# Mutating a nanobody against the KH-like domain of Der

The target is the KH-like domain of Der, a GTPase involved in bacterial ribosome assembly, here from Mycoplasmoides gallisepticum.

Target sequence: IKISTSLLNDVVQKAHMINQPPIFNGNRLSITYTTQAQGQIPTFVLFCNNPDYLHFSYARYLENKIREAFGLSYVPITLYFKSKN

Starting nanobody (VHH, 124 residues): AVQLQASGGGFVQPGGSLRLSCAASGFTSSIFMIGWFRQAPGKEREFVSYILWSTGSTYYEDSVKGRFTISRDNSKNTVYLQMNSLRAEDTATYYCAATPRGKFSFRNLSIYYWGQGTQVTVSS

Predicted starting complex, target first:
């Protein structure tokens, strides 16, 4: 399944604005852009300030929002948090 | 590559405790997270707990919250799973696994570097 980058960003950015991730050591994960990588298993690349700010409950929240929006409830997916440096 | 070695399994009565260890070696600077999965006979391998390698942030599957604690000893590149209040349904082969930087999935097992399993049996 290939999801348009504009639709993917709309979903992720709305989810990110509605529910902000927890603060870790005075810093908060900030996701600026999301795209889908090529491959057999849907892999979503989330460009962010620092993958080390990830809280796993927040990763689950984002995964669930993507699954809900694009009908991926029974599909394994991968999230790839990547720093833009 | 990263190499993982799990140990600490055994037999225990319901209500008892065990502590599992996962020793990491090789290119450990590339690890994003280490976690534990378990697989009972006839069931799919399921997520138990994660710890983020650099920060120590943790996460637990609902069925183990309050009973299991994951921790890391940075000086030994070792992750521990303290399992308390064990129940018969915790019986399984337990596997430790790691992901490379930035990658995360509960169900795409192909992204993980896997250790060998250690058996945990909870029986009266």
């Amino acid at each position: 399944i290939k999801i348009s980058t504009s639709l993917l960003n709309d979903v992720v950015q709305k989810a990110h604005m509605i529910n902000q991730p927890p603060i870790f050591n005075g810093n908060r994960l900030s996701i600026t852009y999301t795209t889908q990588a090529q491959g057999q298993i849907p892999t979503f690349v989330l460009f962010c300030n620092n993958p080390d700010y990830l809280h796993f409950s927040y990763a689950r929240y984002l995964e669930n929002k993507i699954r809900e929006a694009f009908g991926l409830s029974y599909v394994p997916i991968t999230l790839y948090f990547k720093s833009k440096n | 590559a990263v190499q993982l070695q799990a140990s600490g399994g055994g037999f225990v009565q319901p209500g008892g405790s065990l502590r599992l260890s996962c020793a990491a070696s090789g290119f450990t600077s590339s690890i994003f997270m280490i976690g534990w999965f378990r697989q009972a006979p006839g069931k799919e391998r399921e997520f138990v707990s994660y710890i983020l390698w650099s920060t120590g942030s943790t996460y637990y599957e609902d069925s183990v919250k309050g009973r299991f604690t994951i921790s890391r000893d940075n000086s030994k590149n070792t992750v521990y799973l303290q399992m308390n209040s064990l129940r018969a349904e915790d019986t399984a082969t337990y596997y430790c696994a790691a992901t490379p930087r930035g990658k995360f999935s509960f169900r795409n097992l192909s992204i993980y570097y896997w250790g060998q399993g250690t058996q945990v049996t909870v029986s009266s």

Numbering runs sequentially along each chain, without an antibody scheme. The site on the target includes a helical region (Pro51, Asp52, Phe56, Ala59, Arg60, Glu63, Arg67), a strand from Thr78 to Phe81, and loop residues such as Phe24, Ile41, Leu54, Pro76 and Ile77. The nanobody starts with CDR1 and CDR2 on the helical region, while CDR3 touches that region and runs along the strand.

All structures and effects on binding described here are computed, not measured in a laboratory. Each variant is compared with the parent sequence, meaning the best design so far, and only a variant that improves on it is carried forward.

## 1. F104S

Computationally, the binder carrying F104S binds far less favorably than the parent sequence. In the parent, CDR3 Phe104 rests against target Phe56 and Ala59 and shares a backbone hydrogen bond with target Leu79. The variant has no reliably placed complex. Serine could still form the backbone bond, so the likely problem is the loss of a large hydrophobic side chain.

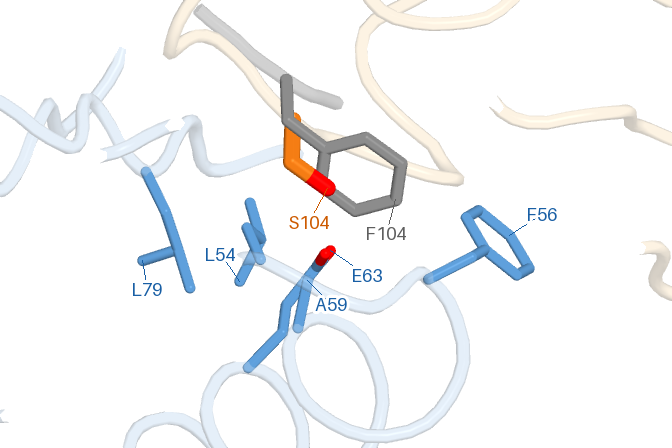
F104S near target Phe56, Ala59 and Leu79, with the old side chain in gray, the new one in orange and target residues in blue. Dashes in these pictures mark polar contacts in a single prediction; only those that persist from model to model count as bonds in the text.

## 2. I51V/L52P

I51V/L52P is predicted to weaken binding to the target. In CDR2, Ile51 only grazes target Phe56, whereas Leu52 lies against target Asp52 and Phe56. Neither replacement keeps a stable contact. Binder Ser54 and Thr55 also lose their contacts, although binder Phe47, Tyr50 and Phe106 gain interactions with target Phe56. Proline may distort CDR2, but its effect cannot be separated from that of the valine.

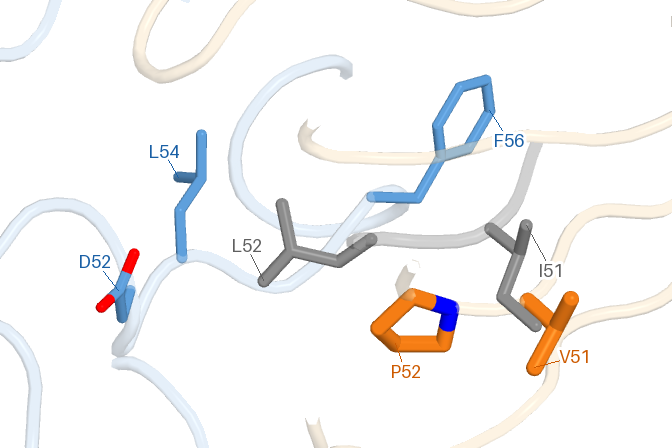
I51V/L52P with target Asp52, Leu54 and Phe56.

## 3. R101L

R101L yields a binder expected to grip the target much less firmly than the parent sequence does. CDR3 Arg101 sits against target Pro51 and forms a salt bridge with target Asp52. With leucine, no dependable binding mode emerges. A purely nonpolar side chain offers the aspartate no partner, which plausibly accounts for the loss.

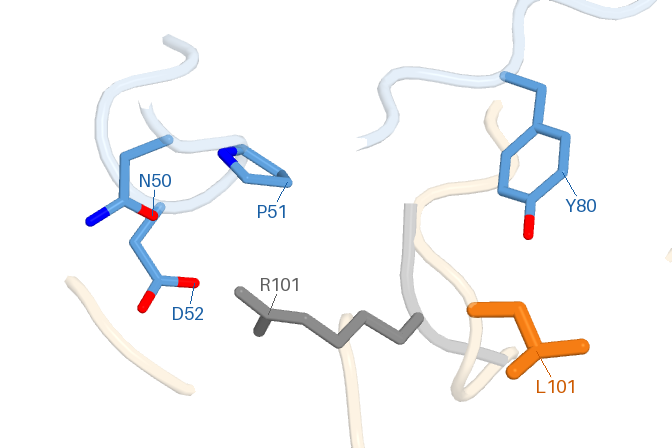
R101L with target Asn50, Pro51, Asp52 and Tyr80.

## 4. R101Y

Computationally, the binder carrying R101Y binds more favorably than the parent sequence. Binder Tyr101 keeps the contact with target Pro51, lies against target Asp52 and replaces the salt bridge with a hydrogen bond. Binder Leu52 loses its own contact with that aspartate. Tyrosine seems to meet two needs, offering a flat ring to the proline and a hydroxyl to the acid. R101Y enters the parent sequence.

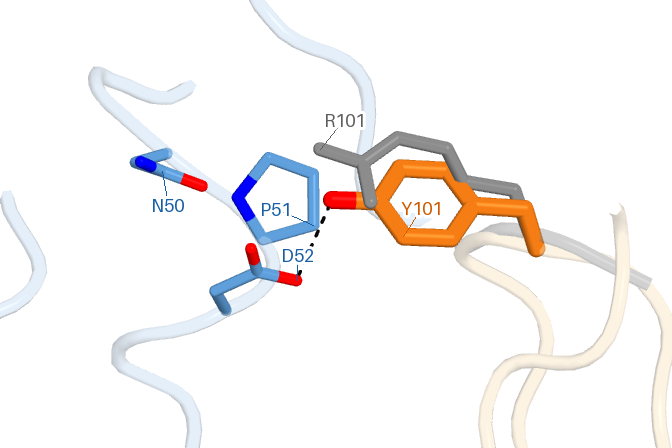
R101Y with target Asn50, Pro51 and Asp52.

## 5. T55D

T55D sharply weakens predicted binding to the target. CDR2 Thr55 touches target Phe24 in the parent, and the variant cannot be positioned with confidence. A carboxylate is probably a poor neighbor both for that aromatic ring and for the nearby, negatively charged target Asp52.

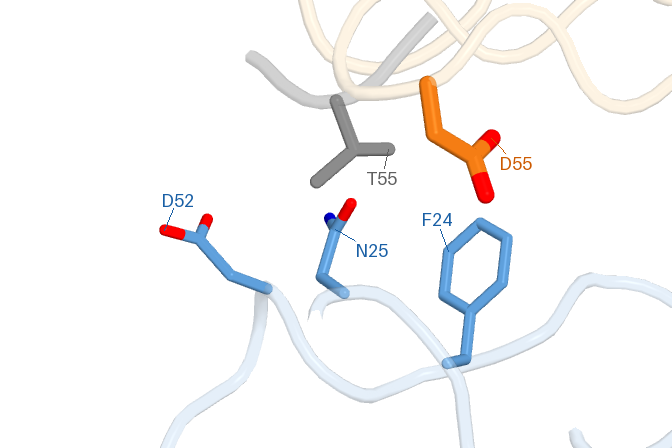
T55D with target Phe24, Asn25 and Asp52.

## 6. R107T

R107T yields a binder predicted to grip the target about as firmly as the parent sequence. CDR3 Arg107 touches target Pro76 and hydrogen-bonds to the backbone of target Ser73, but lies near the like charge of target Arg67. Threonine keeps the proline contact and instead hydrogen-bonds to target Arg67 and the backbone of target Ile77. The gains and losses appear to balance, and the parent keeps Arg107.

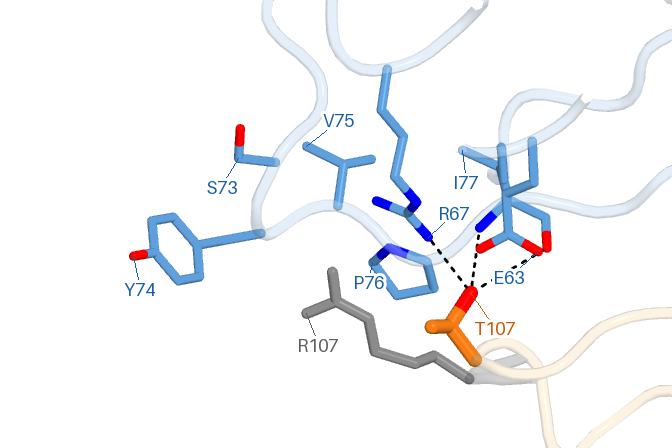
R107T with target Arg67, Ser73, Pro76 and Ile77.

## 7. S54R

Computationally, the binder carrying S54R binds comparably to the parent sequence. CDR2 Ser54 touches target Asp52 and hydrogen-bonds to it. Arginine stays in contact but forms neither that bond nor a salt bridge, so bringing an opposite charge close offers no evident benefit here. The mutation is not kept.

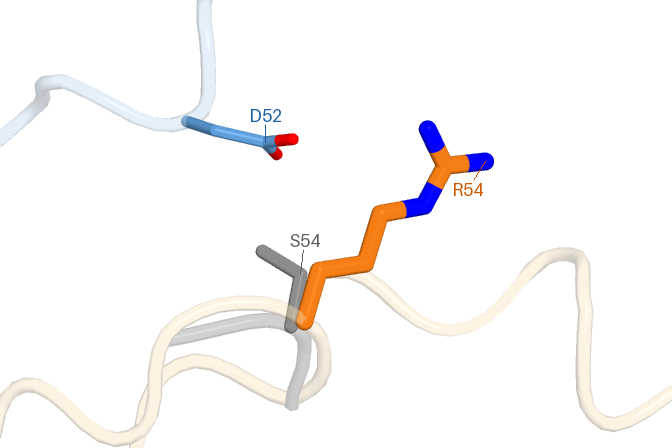
S54R beside target Asp52.

## 8. N108I

N108I is predicted to weaken binding to the target greatly. CDR3 Asn108 leans on target Ile41 and hydrogen-bonds to target Thr78. The variant's placement is too uncertain to assign contacts. Isoleucine might seem a good match for a hydrophobic neighbor, but it cannot make a side-chain hydrogen bond, and its branched shape may fit poorly.

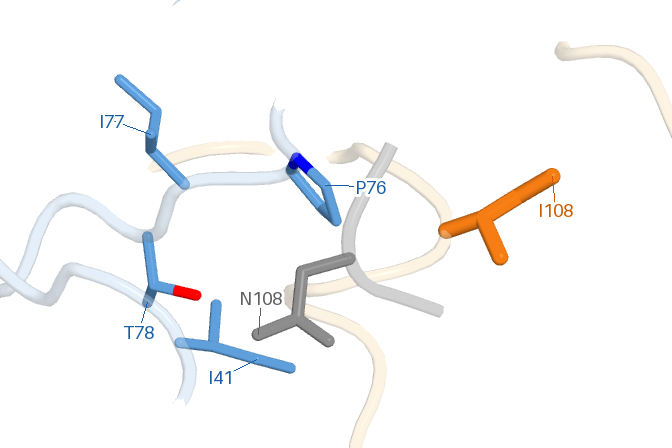
N108I, laid onto the parent's pose, with target Ile41, Pro76, Ile77 and Thr78.

## 9. S105H

S105H yields a binder expected to hold the target far less firmly than the parent sequence does. CDR3 Ser105 hydrogen-bonds to the backbone of target Ile77, and the histidine variant finds no trustworthy arrangement on the target. A small hydroxyl can approach the main chain closely, where an imidazole ring probably lacks room.

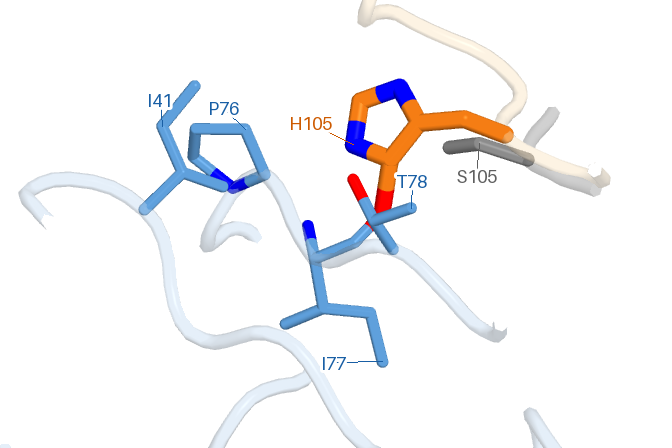
S105H with target Ile41, Pro76, Ile77 and Thr78.

## 10. F106R

Computationally, the binder carrying F106R binds much less favorably than the parent sequence. CDR3 Phe106 lies against target Phe56 and Arg60, while the variant gives no well-defined complex. Target Glu63 could in principle pair with an arginine, but repulsion from target Arg60 and Arg67 may outweigh that attraction.

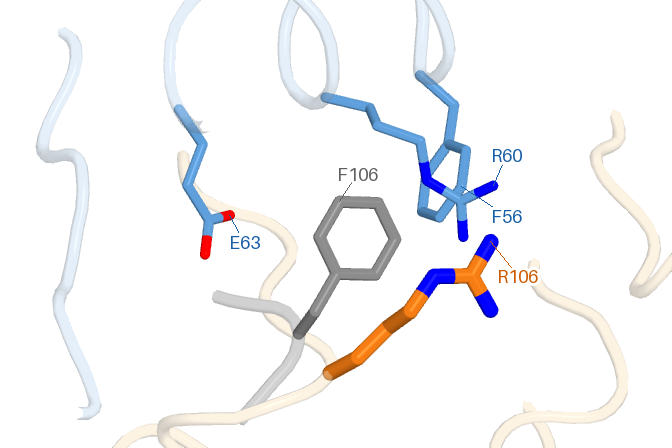
F106R, laid onto the parent's pose, with target Phe56, Arg60 and Glu63.

## 11. G102D

G102D severely weakens modelled binding to the target. CDR3 Gly102 shares a backbone hydrogen bond with target Phe81, and with aspartate the binder's position becomes uncertain. Glycine takes up little room and allows unusual backbone angles, either of which may matter where the loop meets the strand.

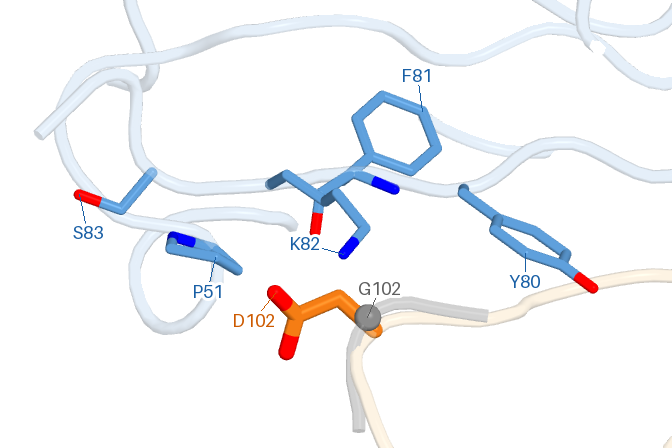
G102D with target Pro51, Tyr80, Phe81 and Lys82.

## 12. Y59D

Y59D yields a binder predicted to grip the target about as firmly as the parent sequence. CDR2 Tyr59 touches target Phe56 and hydrogen-bonds to target Arg60. Aspartate still reaches the phenylalanine and forms a salt bridge with the arginine. The charge pair may compensate for the smaller surface, and the parent keeps Tyr59.

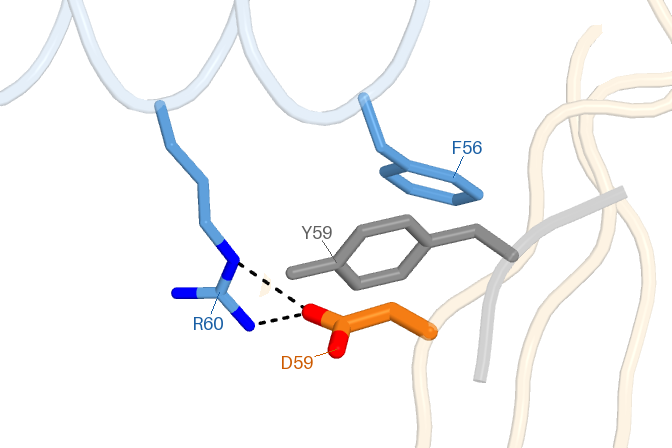
Y59D with target Phe56 and Arg60.

## 13. Y59W/K103R

Computationally, the binder carrying Y59W/K103R binds more favorably than the parent sequence. CDR2 Trp59 stays on target Phe56 but lacks tyrosine's hydrogen bond to target Arg60. CDR3 Arg103 lies against target Tyr80, as lysine does in the parent. Elsewhere, binder Met33 reaches target Leu54, binder Leu52 regains target Asp52, and binder Ser57 hydrogen-bonds to target His55, while binder Arg107 leaves target Pro76.

The gain may come from CDR1 and CDR2 settling more closely on the target, though neither mutation can be credited alone. Both enter the parent sequence.

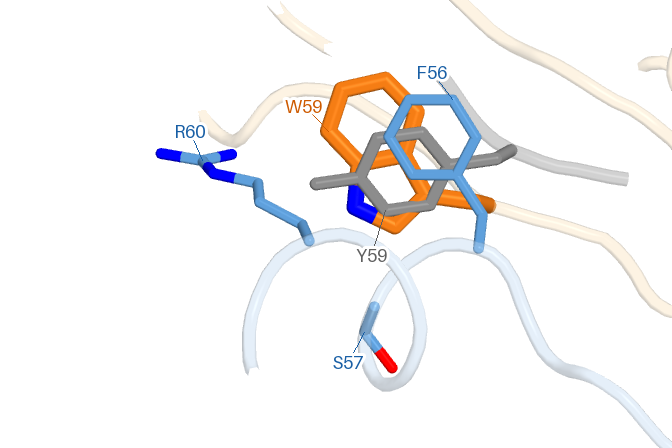
Y59W with target Phe56, Ser57 and Arg60.

## 14. F32G

F32G is predicted to weaken binding to the target by a wide margin. CDR1 Phe32 covers target Pro51 and Leu54, whereas glycine makes no lasting contact. Binder Met33 also loses target Leu54, and CDR2 rearranges, with its Leu52 moving to target Phe24 and its Thr55 and Ser57 meeting target Asn25. The ring apparently both covers a hydrophobic patch and helps position the neighboring loop.

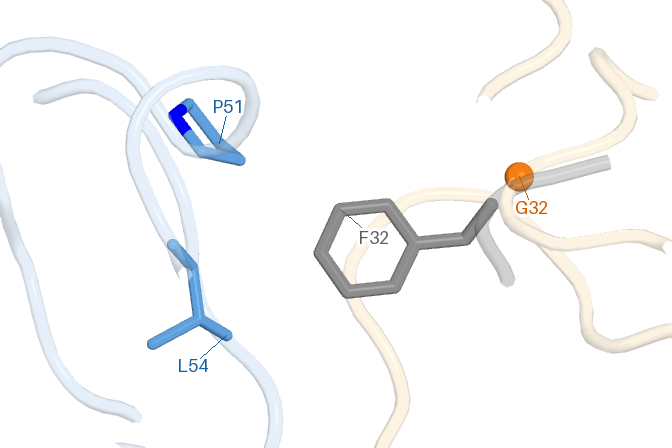
F32G with target Pro51 and Leu54.

## 15. F106T

F106T yields a binder expected to grip the target more firmly than the parent sequence does. Like phenylalanine, CDR3 Thr106 touches target Arg60 and Glu63 and bonds to the glutamate through its backbone. It also adds hydrogen bonds to target Glu63 and Arg67. Binder Phe104 gains contact with target Glu63, and binder Asn108 loses one with target Pro76.

A neutral hydroxyl that can both donate and accept hydrogen bonds seems well suited to this patch of mixed charges. F106T enters the parent sequence.

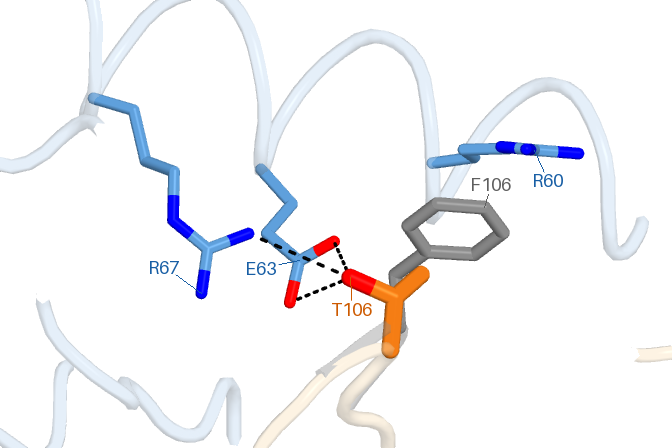
F106T with target Arg60, Glu63 and Arg67.

## 16. G102N

Computationally, the binder carrying G102N binds far less favorably than the parent sequence. CDR3 Asn102 preserves glycine's backbone bond with target Phe81, adds another hydrogen bond to that backbone, and touches target Pro51, Tyr80 and Phe81. These local contacts do not explain the result. However, binder Phe32 loses target Pro51 and binder Met33 loses target Leu54, suggesting that a side chain here crowds CDR1 away from its patch.

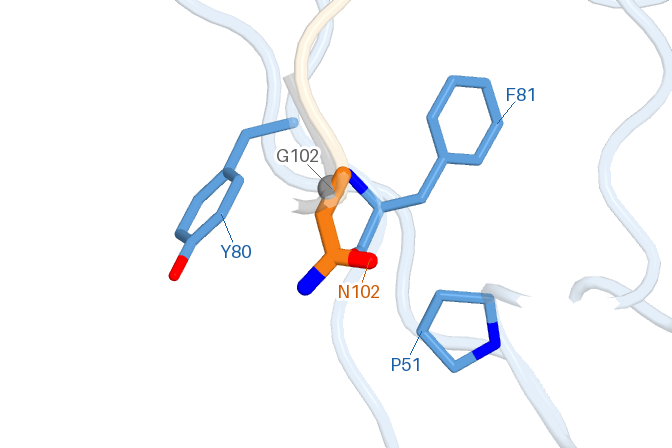
G102N with target Pro51, Tyr80 and Phe81.

## 17. L52Y/R107Q

L52Y/R107Q greatly weakens predicted binding to the target. CDR2 Tyr52 exchanges leucine's contact with target Asp52 for target Leu54, His55 and Phe56, hydrogen-bonding to the backbone of the last. CDR3 Gln107 removes the like charge beside target Arg67 and touches target Pro76, but loses the bond to target Ser73. Binder Met33 loses target Leu54, possibly displaced by the tyrosine. The cost cannot be assigned to either mutation alone.

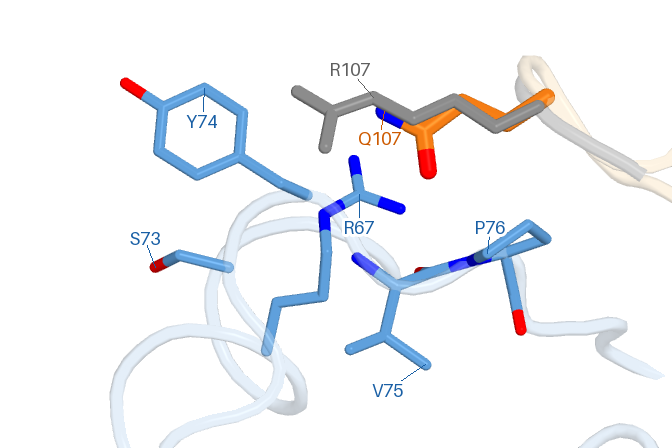
R107Q with target Arg67, Ser73 and Pro76.

## 18. F32T

F32T yields a binder predicted to hold the target much less firmly than the parent sequence does. CDR1 Thr32 does not maintain phenylalanine's contacts with target Pro51 and Leu54. Binder Met33 again loses target Leu54, and target Asp52 loses its contact with binder Leu52 and its hydrogen bond with binder Ser54. Like glycine, threonine is probably too small to span this patch.

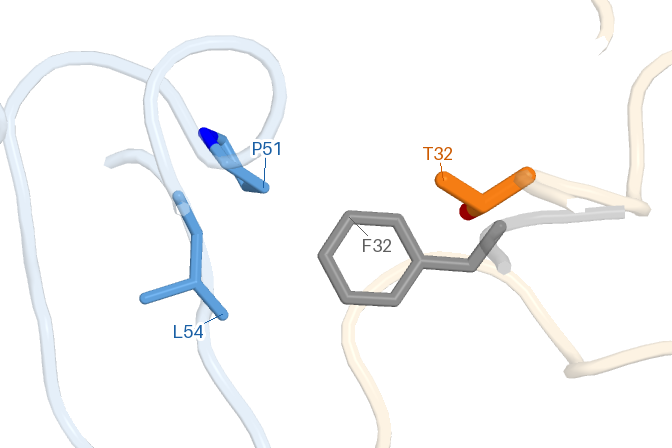
F32T with target Pro51 and Leu54.

## 19. Y101R

Computationally, the binder carrying Y101R binds far less favorably than the parent sequence. The restored CDR3 arginine keeps target Pro51, trades tyrosine's packing and hydrogen bond at target Asp52 for a salt bridge, and hydrogen-bonds to target Asn50. Meanwhile binder Leu52, Ser54 and Thr55 each lose an interaction with target Asp52. In this parent, tyrosine appears to share the aspartate with CDR2 better than arginine can.

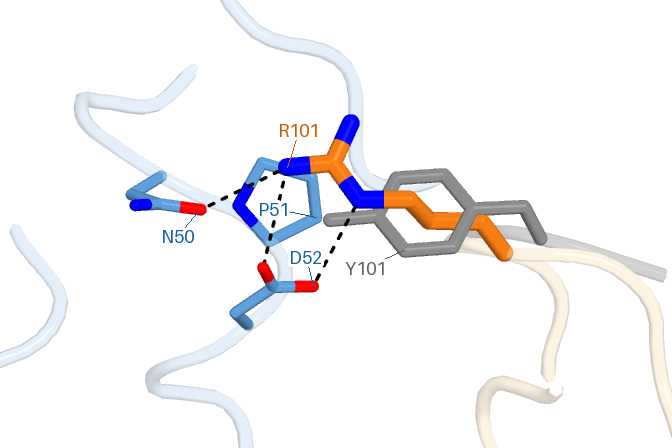
Y101R with target Asn50, Pro51 and Asp52.

## The best design and what the target wants

The best design is variant 15, which carries Y59W/R101Y/K103R/F106T. It is predicted to bind far better than the starting nanobody, and its interface is modelled with confidence.

Final sequence: AVQLQASGGGFVQPGGSLRLSCAASGFTSSIFMIGWFRQAPGKEREFVSYILWSTGSTWYEDSVKGRFTISRDNSKNTVYLQMNSLRAEDTATYYCAATPYGRFSTRNLSIYYWGQGTQVTVSS

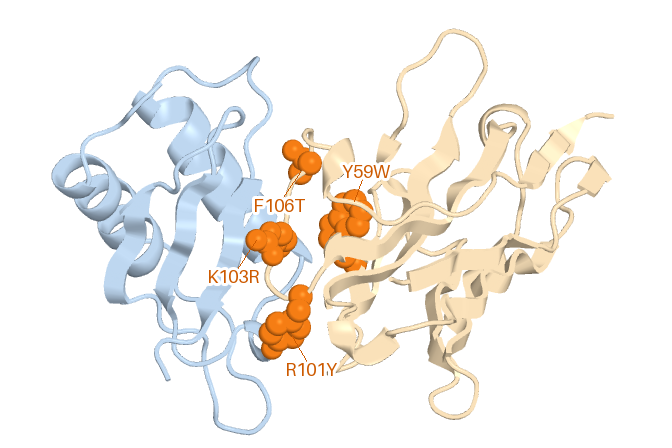
The whole final complex, with the target in pale blue, the binder in pale orange and the side chains that differ from the start as orange spheres.

The predictions favor a CDR3 that pairs with the target's backbone, using glycine at binder position 102 against target Phe81, a large hydrophobic ring at 104 with its backbone against target Leu79, and a small hydroxyl at 105 against target Ile77. Binder Asn108 adds a polar partner for target Thr78.

On the helical region, they favor aromatic side chains at binder positions 32 and 101 around target Pro51, the latter with a hydroxyl for target Asp52. Binder position 106 does best with a small, neutral, polar residue between target Glu63 and Arg67. Binder Met33, Phe47, Tyr50, Trp59 and Phe104 gather around target Phe56, with binder Trp59 and Arg103 supported only as a pair. Binder positions 54, 59 and 107 each tolerate a change of charge without clear gain.

The predictions argue against shrinking binder Phe32 or Phe104, enlarging binder Gly102 or Ser105, making binder positions 101 or 108 purely nonpolar, and placing an acid at 55 or an arginine at 106. Both double mutations that replace binder Leu52 also fare poorly. Extra contacts at a mutated position are not enough, and the favored designs keep CDR1 and CDR2 seated around target Pro51, Asp52 and Leu54.